User: A phenylalanine sits on a loop at one edge of this site, near strands and a helix rich in arginine. The target is a thioesterase domain-containing protein from Profundibacterium mesophilum KAUST100406-0324, and the binder is an 84-residue minibinder.

Target: MIVLDATISNVSYARDFGRIEAKVTLIVKTAHQPVRAIGIRTNVLARGDAPLRTRLLEDAAILVRNRLAVQSQRTAEVA

Starting binder: GELVTEEDFFRIVLEALEAEGIAPSELPEDIVIFLISYVQKGITKRQFRRLARRVLREAKAEGLSPEGSVSEEELRRVFAAVRQ

Computed backbone of the complex, before any changes:
């Protein structure tokens, strides 16, 4: 998976959990598929060593990769 | 509190869906992944119950999209695949 672009929106502070929540829309390219926009909701600790944008994008990318891996495994098993 | 188990996850999410008047078939996959991500990062049952109710209420207010929804069976599969 190649991430071509990312947009962060709906940023909010979940005070009860000490976390920042956001929606991240990733523009991704995967093998044998056209470029897609994938929206995913993520959460990170409100405090961190790296800039917030970086932490949100890294978390979102992990979640999208996991989602795509599950989908790929299902397709392979059916085939 | 102990971490939310797979069984706790499903029980709490189903209770929250009933409380908010949302059919499981209407629950978008991105919402499921979001809830699972909190569980994977460590959350008590009490905290998760509050989170699920808030997240589902917000999703309902924004309008649910059936195109991204998952069945109960798919929910269990996604949880197993995305677990720690």
């Amino acid at each position: 998976m190649i991430v071509l672009d990312a947009t962060i929106s709906n940023v909010s502070y979940a005070r009860d959990f000490g976390r920042i929540e956001a929606k991240v829309t990733l523009i991704v390219k995967t093998a044998h598929q056209p470029v897609r926009a994938i929206g995913i909701r993520t959460n990170v600790l409100a405090r961190g060593d790296a800039p917030l944008r970086t932490r949100l994008l890294e978390d979102a990318a992990i979640l999208v990769r996991n989602r795509l891996a599950v989908q790929s495994q299902r397709t392979a098993e059916v085939a | 509190g102990e971490l939310v188990t797979e069984e706790d996850f499903f029980r709490i999410v189903l209770e929250a869906l009933e409380a908010e008047g949302i059919a499981p078939s209407e629950l978008p996959e991105d919402i499921v992944i979001f809830l699972i991500s909190y569980v994977q990062k460590g959350i008590t049952k009490r905290q998760f119950r509050r989170l699920a109710r808030r997240v589902l209420r917000e999703a309902k207010a924004e309008g649910l999209s059936p195109e991204g929804s998952v069945s109960e069976e798919e929910l269990r599969r996604v949880f197993a695949a995305v677990r720690q």

What am I looking at when we compare mutations?

Model: Every structure and effect here is computed, and none is confirmed by experiment. Each step mutates the binder and compares it with the running best.

User: Binder Q47, in helix 3, rests against that phenylalanine, target F17. Would Q47V be preferred over the starting design?

Model: No, the starting design is predicted to bind better. The variant has no reliable placement on the target. Valine is shorter and less suited to a helix, so it may cover F17 poorly.

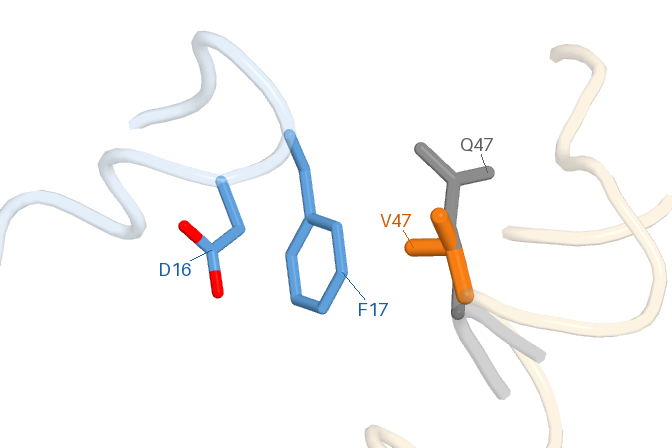
Q47V near target D16 and F17, with the old side chain gray, the new one orange and target residues blue. Dashes in these pictures mark polar contacts in a single prediction; the text goes by what most predictions agree on, which may be fewer bonds.

User: In helix 2, I33 lies against target L63 and R67, and F34 against target E21, R41, T42 and N43. Would ordering I33D+F34W give me a better binder?

Model: No, a worse one in the prediction, with no dependable pose. Aspartate puts charge beside a leucine and tryptophan may crowd the strands, but their effects can't be separated.

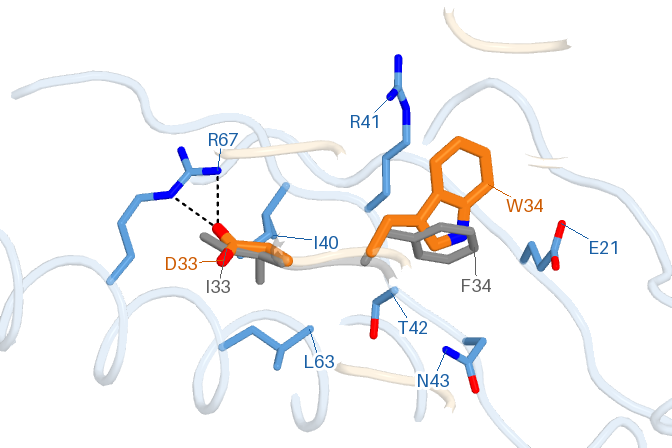
I33D+F34W with target E21, I40, R41, T42, N43, L63 and R67.

User: L51, in helix 3, also touches target F17. Does L51W make the binder less effective?

Model: Yes, it is predicted to be less effective. Its position on the target becomes uncertain, perhaps because the indole is too large for the space beside F17.

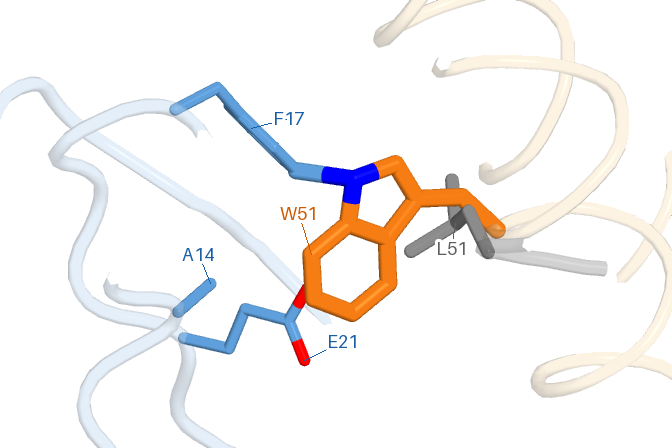
L51W with target A14, F17 and E21.

User: Y38, in helix 2, contacts target F17, R19 and N43 and hydrogen-bonds to target E21. Loop residue I43 meets F17 too. Would Y38F+I43V be preferred?

Model: No, the prediction favors the running best. F38 still lies against R19, E21 and N43 but loses the hydrogen bond and F17, which V43 only grazes. Either loss could matter.

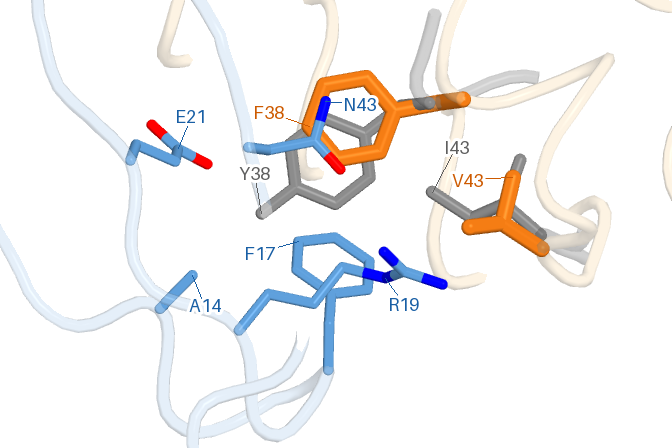
Y38F+I43V with target A14, F17, R19, E21 and N43.

User: E62, in helix 3, forms a salt bridge with target R41. Would E62R give me a better binder?

Model: No, a worse one is expected, and no convincing complex emerges. The charge reversal probably replaces attraction to R41 with repulsion.

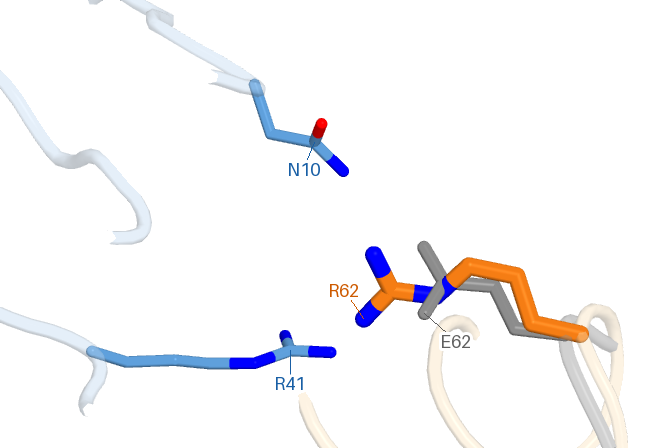
E62R, laid onto the earlier design's pose, with target N10 and R41.

User: K41, in helix 2, pairs with target D59, hydrogen-bonds to the backbone of target N43 and lies against the like-charged target R19. Does K41D weaken binding?

Model: Yes, predicted binding is weaker, and the pose is unresolved. An acid might suit R19, but aspartate would repel D59 and cannot donate that hydrogen bond.

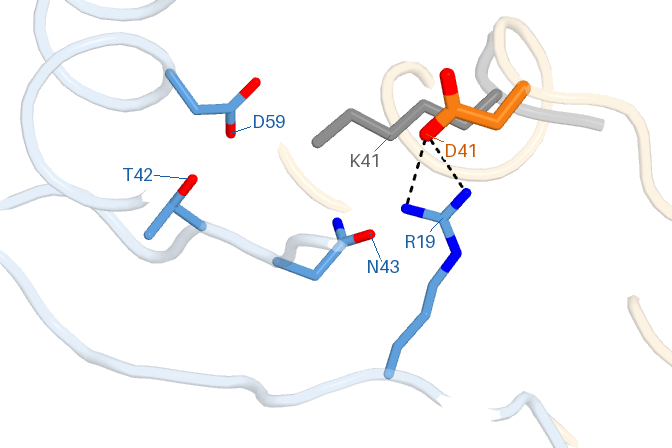
K41D with target R19, T42, N43 and D59.

User: Loop residue G68 has no steady contact, and A81, in helix 4, just brushes target V70. Would G68D+A81L be preferred?

Model: Yes, it is predicted to bind better and becomes the running best. L81 packs against target A69, V70 and Q73, while D68 only skims target R67 and R74. Binder E29 gains contact with target V70 and a hydrogen bond to target Q71, and the backbone of binder S69 bonds to R74. Leucine plausibly covers a nonpolar patch that alanine scarcely reaches, though neither mutation is tested alone.

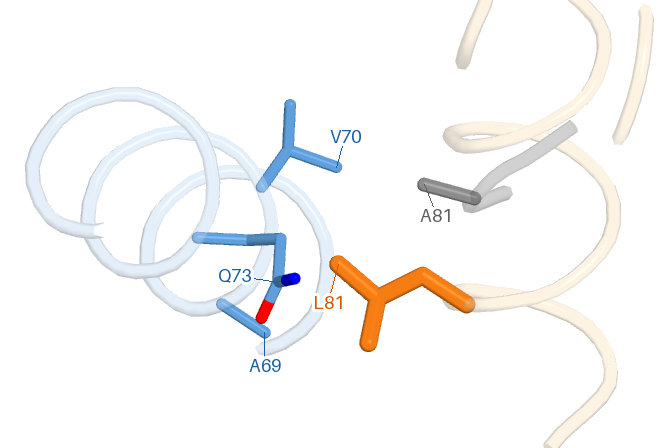
A81L with target A69, V70 and Q73.

User: Back to Y38, with its ring against target F17, R19 and N43 and its hydrogen bond to target E21. Would Y38F alone improve on the running best?

Model: No, it is modelled as a worse binder. The E21 bond and F17 contact disappear again, and binder I31 and F34 lose touch with target R41 and N43, respectively. A new salt bridge from binder E58 to R41 doesn't compensate. The hydroxyl seems to help seat helix 2.

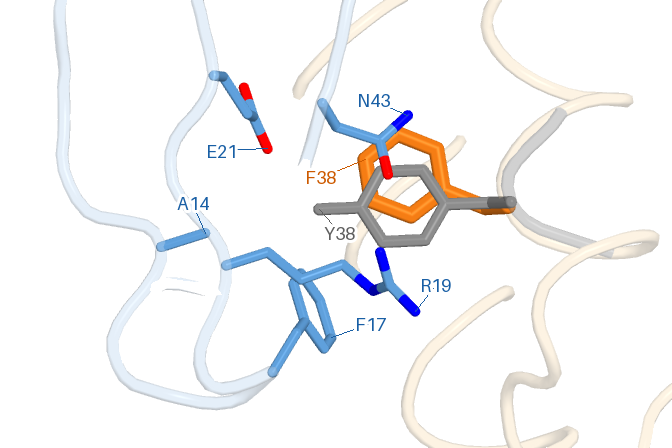
Y38F with target A14, F17, R19, E21 and N43.

User: Q40, in helix 2, makes no lasting contact with the target. Does Q40L make the binder less effective?

Model: No, it is predicted to be more effective, so L40 is carried forward. It makes no steady contact either, but binder E29 now packs against target R67 and binder D30 pairs with target R41. Leucine may stabilize the helix, an indirect effect the contacts can't establish.

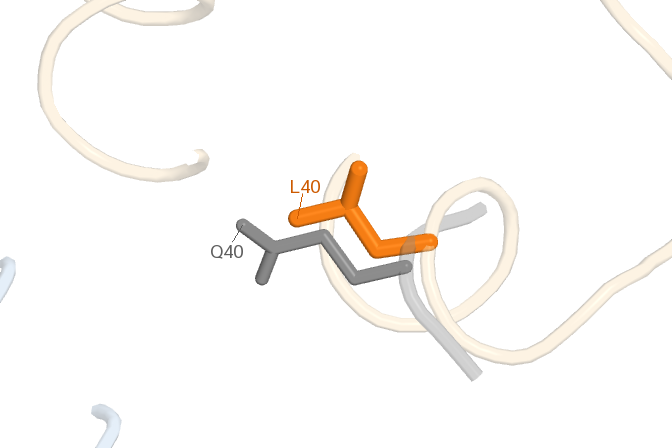
Q40L, with no target residue near enough to draw.

User: R54, in helix 3, pairs with target E21, and L81 sits on target A69 and V70. Would R54Q+L81N be preferred?

Model: No, the running best is predicted to bind far better, and the variant finds no trustworthy pose. Glutamine removes a charge partner and asparagine puts a polar group on a nonpolar patch. Either or both could be responsible.

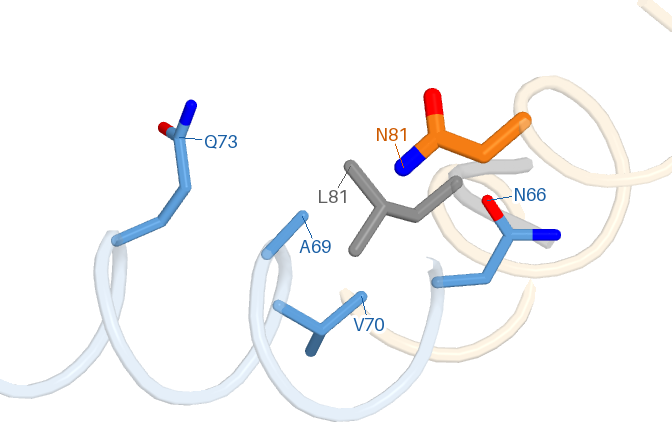
L81N with target N66, A69, V70 and Q73.

User: Returning to L51, against target F17, would ordering L51I give me a better binder?

Model: No, a much worse one by prediction. I51 still touches F17, but binder D30 and I31 lose target R41, and binder E29 loses its packing on target R67. With tryptophan also unfavorable, this position seems to need leucine's particular shape.

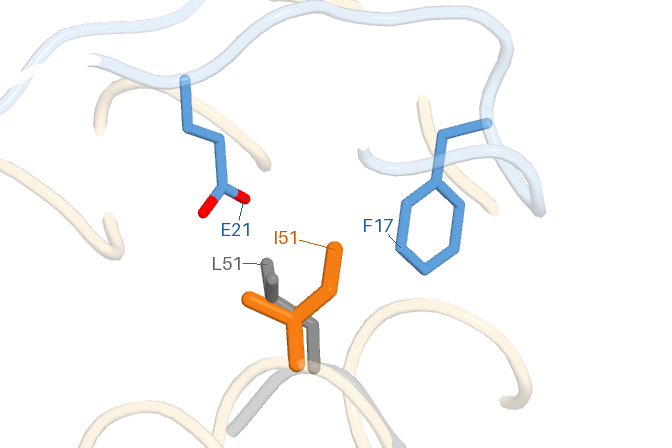
L51I with target F17 and E21.

User: F34 lies over target E21, R41, T42 and N43, and R54 pairs with that same E21. Does F34Y+R54K weaken binding?

Model: Yes, greatly, according to the prediction. Y34 hydrogen-bonds to E21 and K54 keeps the salt bridge, but binder Y38 stops packing against E21. The E29 packing and D30 salt bridge also go. The pair may disturb the arrangement around E21.

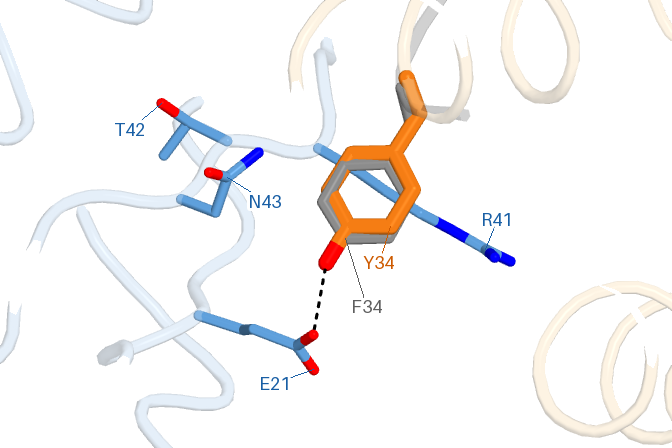
F34Y with target E21, R41, T42 and N43.

User: The binder's own V70 is in a loop, without a steady target contact. Would V70E be preferred?

Model: No, the running best is predicted to bind much better. E70 forms a salt bridge with target R74, while E29's packing on target R67 and D30's bridge to target R41 are lost. Valine may support the loop's shape, though the contacts leave so large a drop unexplained.

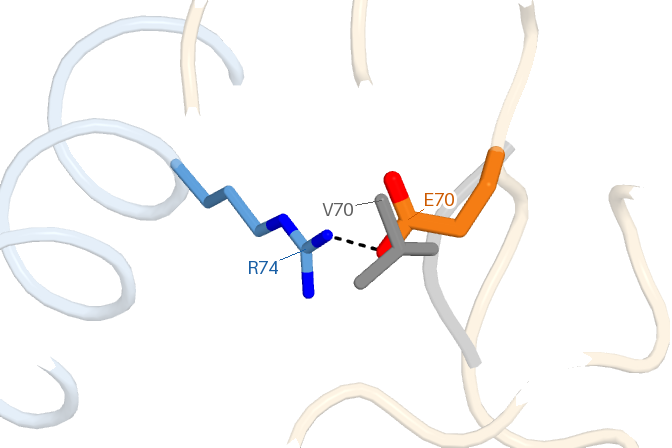
Binder V70E with target R74.

User: I33 now touches target I40, L63 and R67, and F34 still covers target E21 and R41 through N43. Would I33P+F34L give me a better binder?

Model: No, a far worse one is expected, with no credible pose. Proline may disrupt helix 2, and leucine offers the strands less surface than an aromatic ring. The step isolates neither.

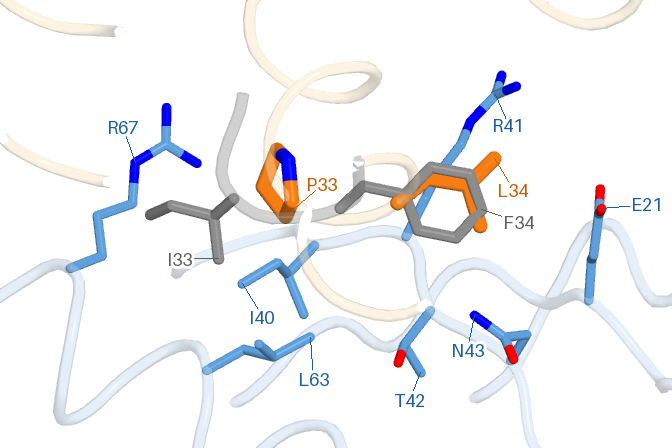
I33P+F34L with target E21, I40, R41, T42, N43, L63 and R67.

User: Loop residue S69 hydrogen-bonds to target R74 through its backbone. Does S69T make the binder less effective?

Model: No, it is computed to be more effective and becomes the running best. The backbone bond stays, and binder R77 gains contact with target Q73. Threonine's branching may steady the loop leading into helix 4.

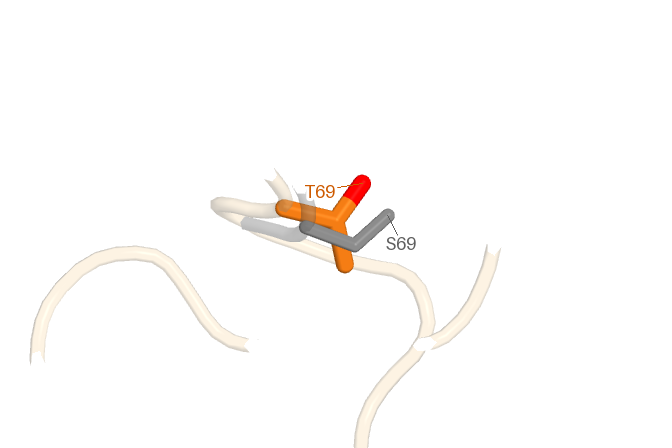
S69T, with no target residue near enough to draw.

User: E18, in helix 1, has no regular partner on the target. Would E18R be preferred?

Model: No, neither is predicted to bind appreciably better, so E18 stays. R18 finds no partner either. Binder R50 loses its salt bridge with target D16, apparently at little cost.

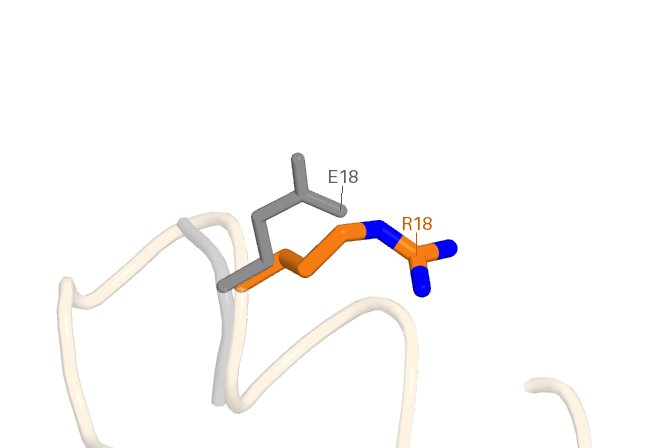
E18R, with no target residue near enough to draw.

User: F34 contacts target E21 and R41 through N43, while K41 meets target R19, D59 and the N43 backbone. Would ordering F34Y+K41R give me a better binder?

Model: No, a much worse one in the model. Y34 bonds to E21, and the new arginine keeps the D59 bridge and adds a hydrogen bond to N43. Yet binder Y38 loses its packing on E21, and binder S37 leaves target L63. Both F34Y variants disturb Y38, which casts suspicion on the added hydroxyl, but F34Y never appears alone.

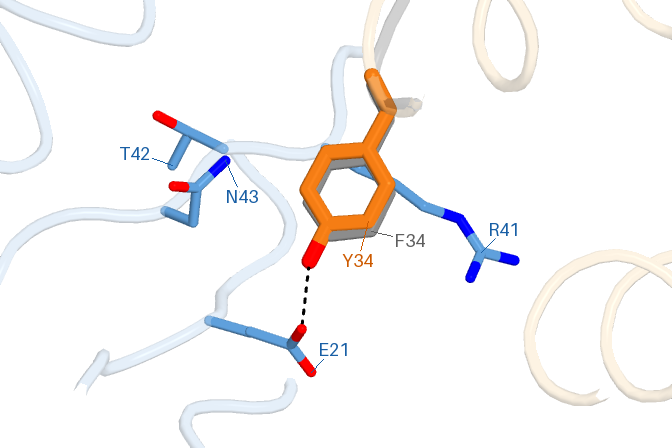
F34Y with target E21, R41, T42 and N43.

User: R50, in helix 3, forms a salt bridge with target D16. Does R50H weaken binding?

Model: No, predicted binding is about equal, and R50 is retained. H50 makes no steady contact, again suggesting that this peripheral bridge contributes little.

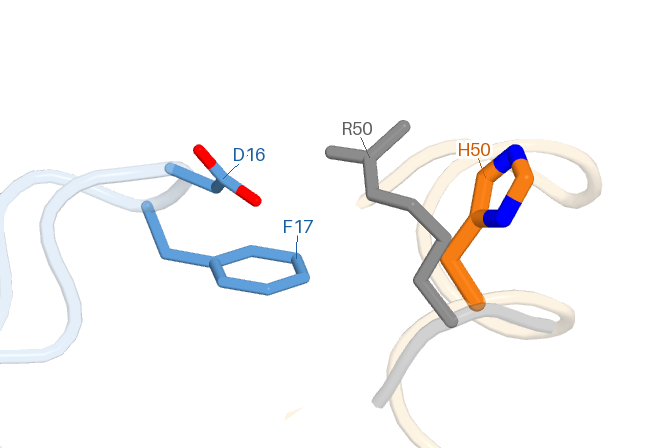
R50H with target D16 and F17.

User: Binder E74, in helix 4, pairs with target R74. Would E74K be preferred?

Model: No, the prediction strongly favors the running best. K74 places a positive charge beside R74, and the likely repulsion is not offset by a new bridge from binder D68 to that arginine.

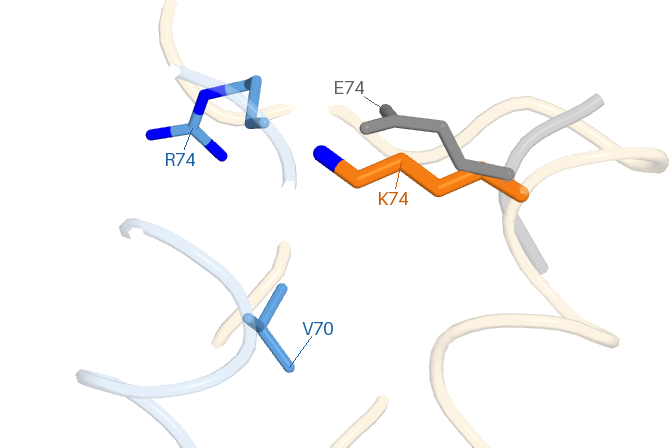
Binder E74K with target V70 and R74.

User: Which design comes out best overall?

Model: The one carrying Q40L+G68D+S69T+A81L. It is predicted to bind far better than the start, with a confidently modelled interface.

Final binder: GELVTEEDFFRIVLEALEAEGIAPSELPEDIVIFLISYVLKGITKRQFRRLARRVLREAKAEGLSPEDTVSEEELRRVFALVRQ

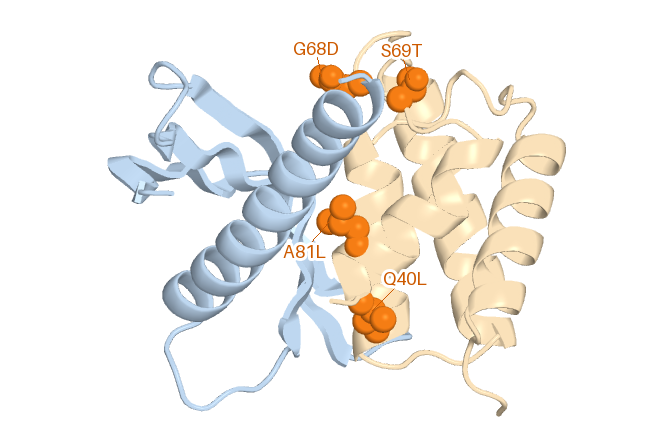
The final complex, with the target pale blue, the binder pale orange and side chains that differ from the start as orange spheres.

User: What does this target want from a binder?

Model: The predictions favor close packing around target F17, supplied by binder Y38, I43, Q47 and L51. Against the strands, they favor phenylalanine at binder position 34 and tyrosine at 38, whose hydroxyl reaches target E21. Along the target helix, they favor nonpolar side chains, with I33 on target L63 and L81 on target A69 and V70, although the evidence for positions 33, 34 and 81 comes from paired mutations.

They also favor matched charges: binder K41 with target D59, binder E62 with target R41, and binder E74 with target R74. Binder R54 meets target E21 in the same way, while the bridge to target D16 looks dispensable. Leucine at binder position 40 and threonine at 69 appear to help indirectly.

The predictions argue against reversing the charges at binder positions 41, 62 and 74, reshaping the side chains around target F17, or adding a polar contact at the expense of existing packing.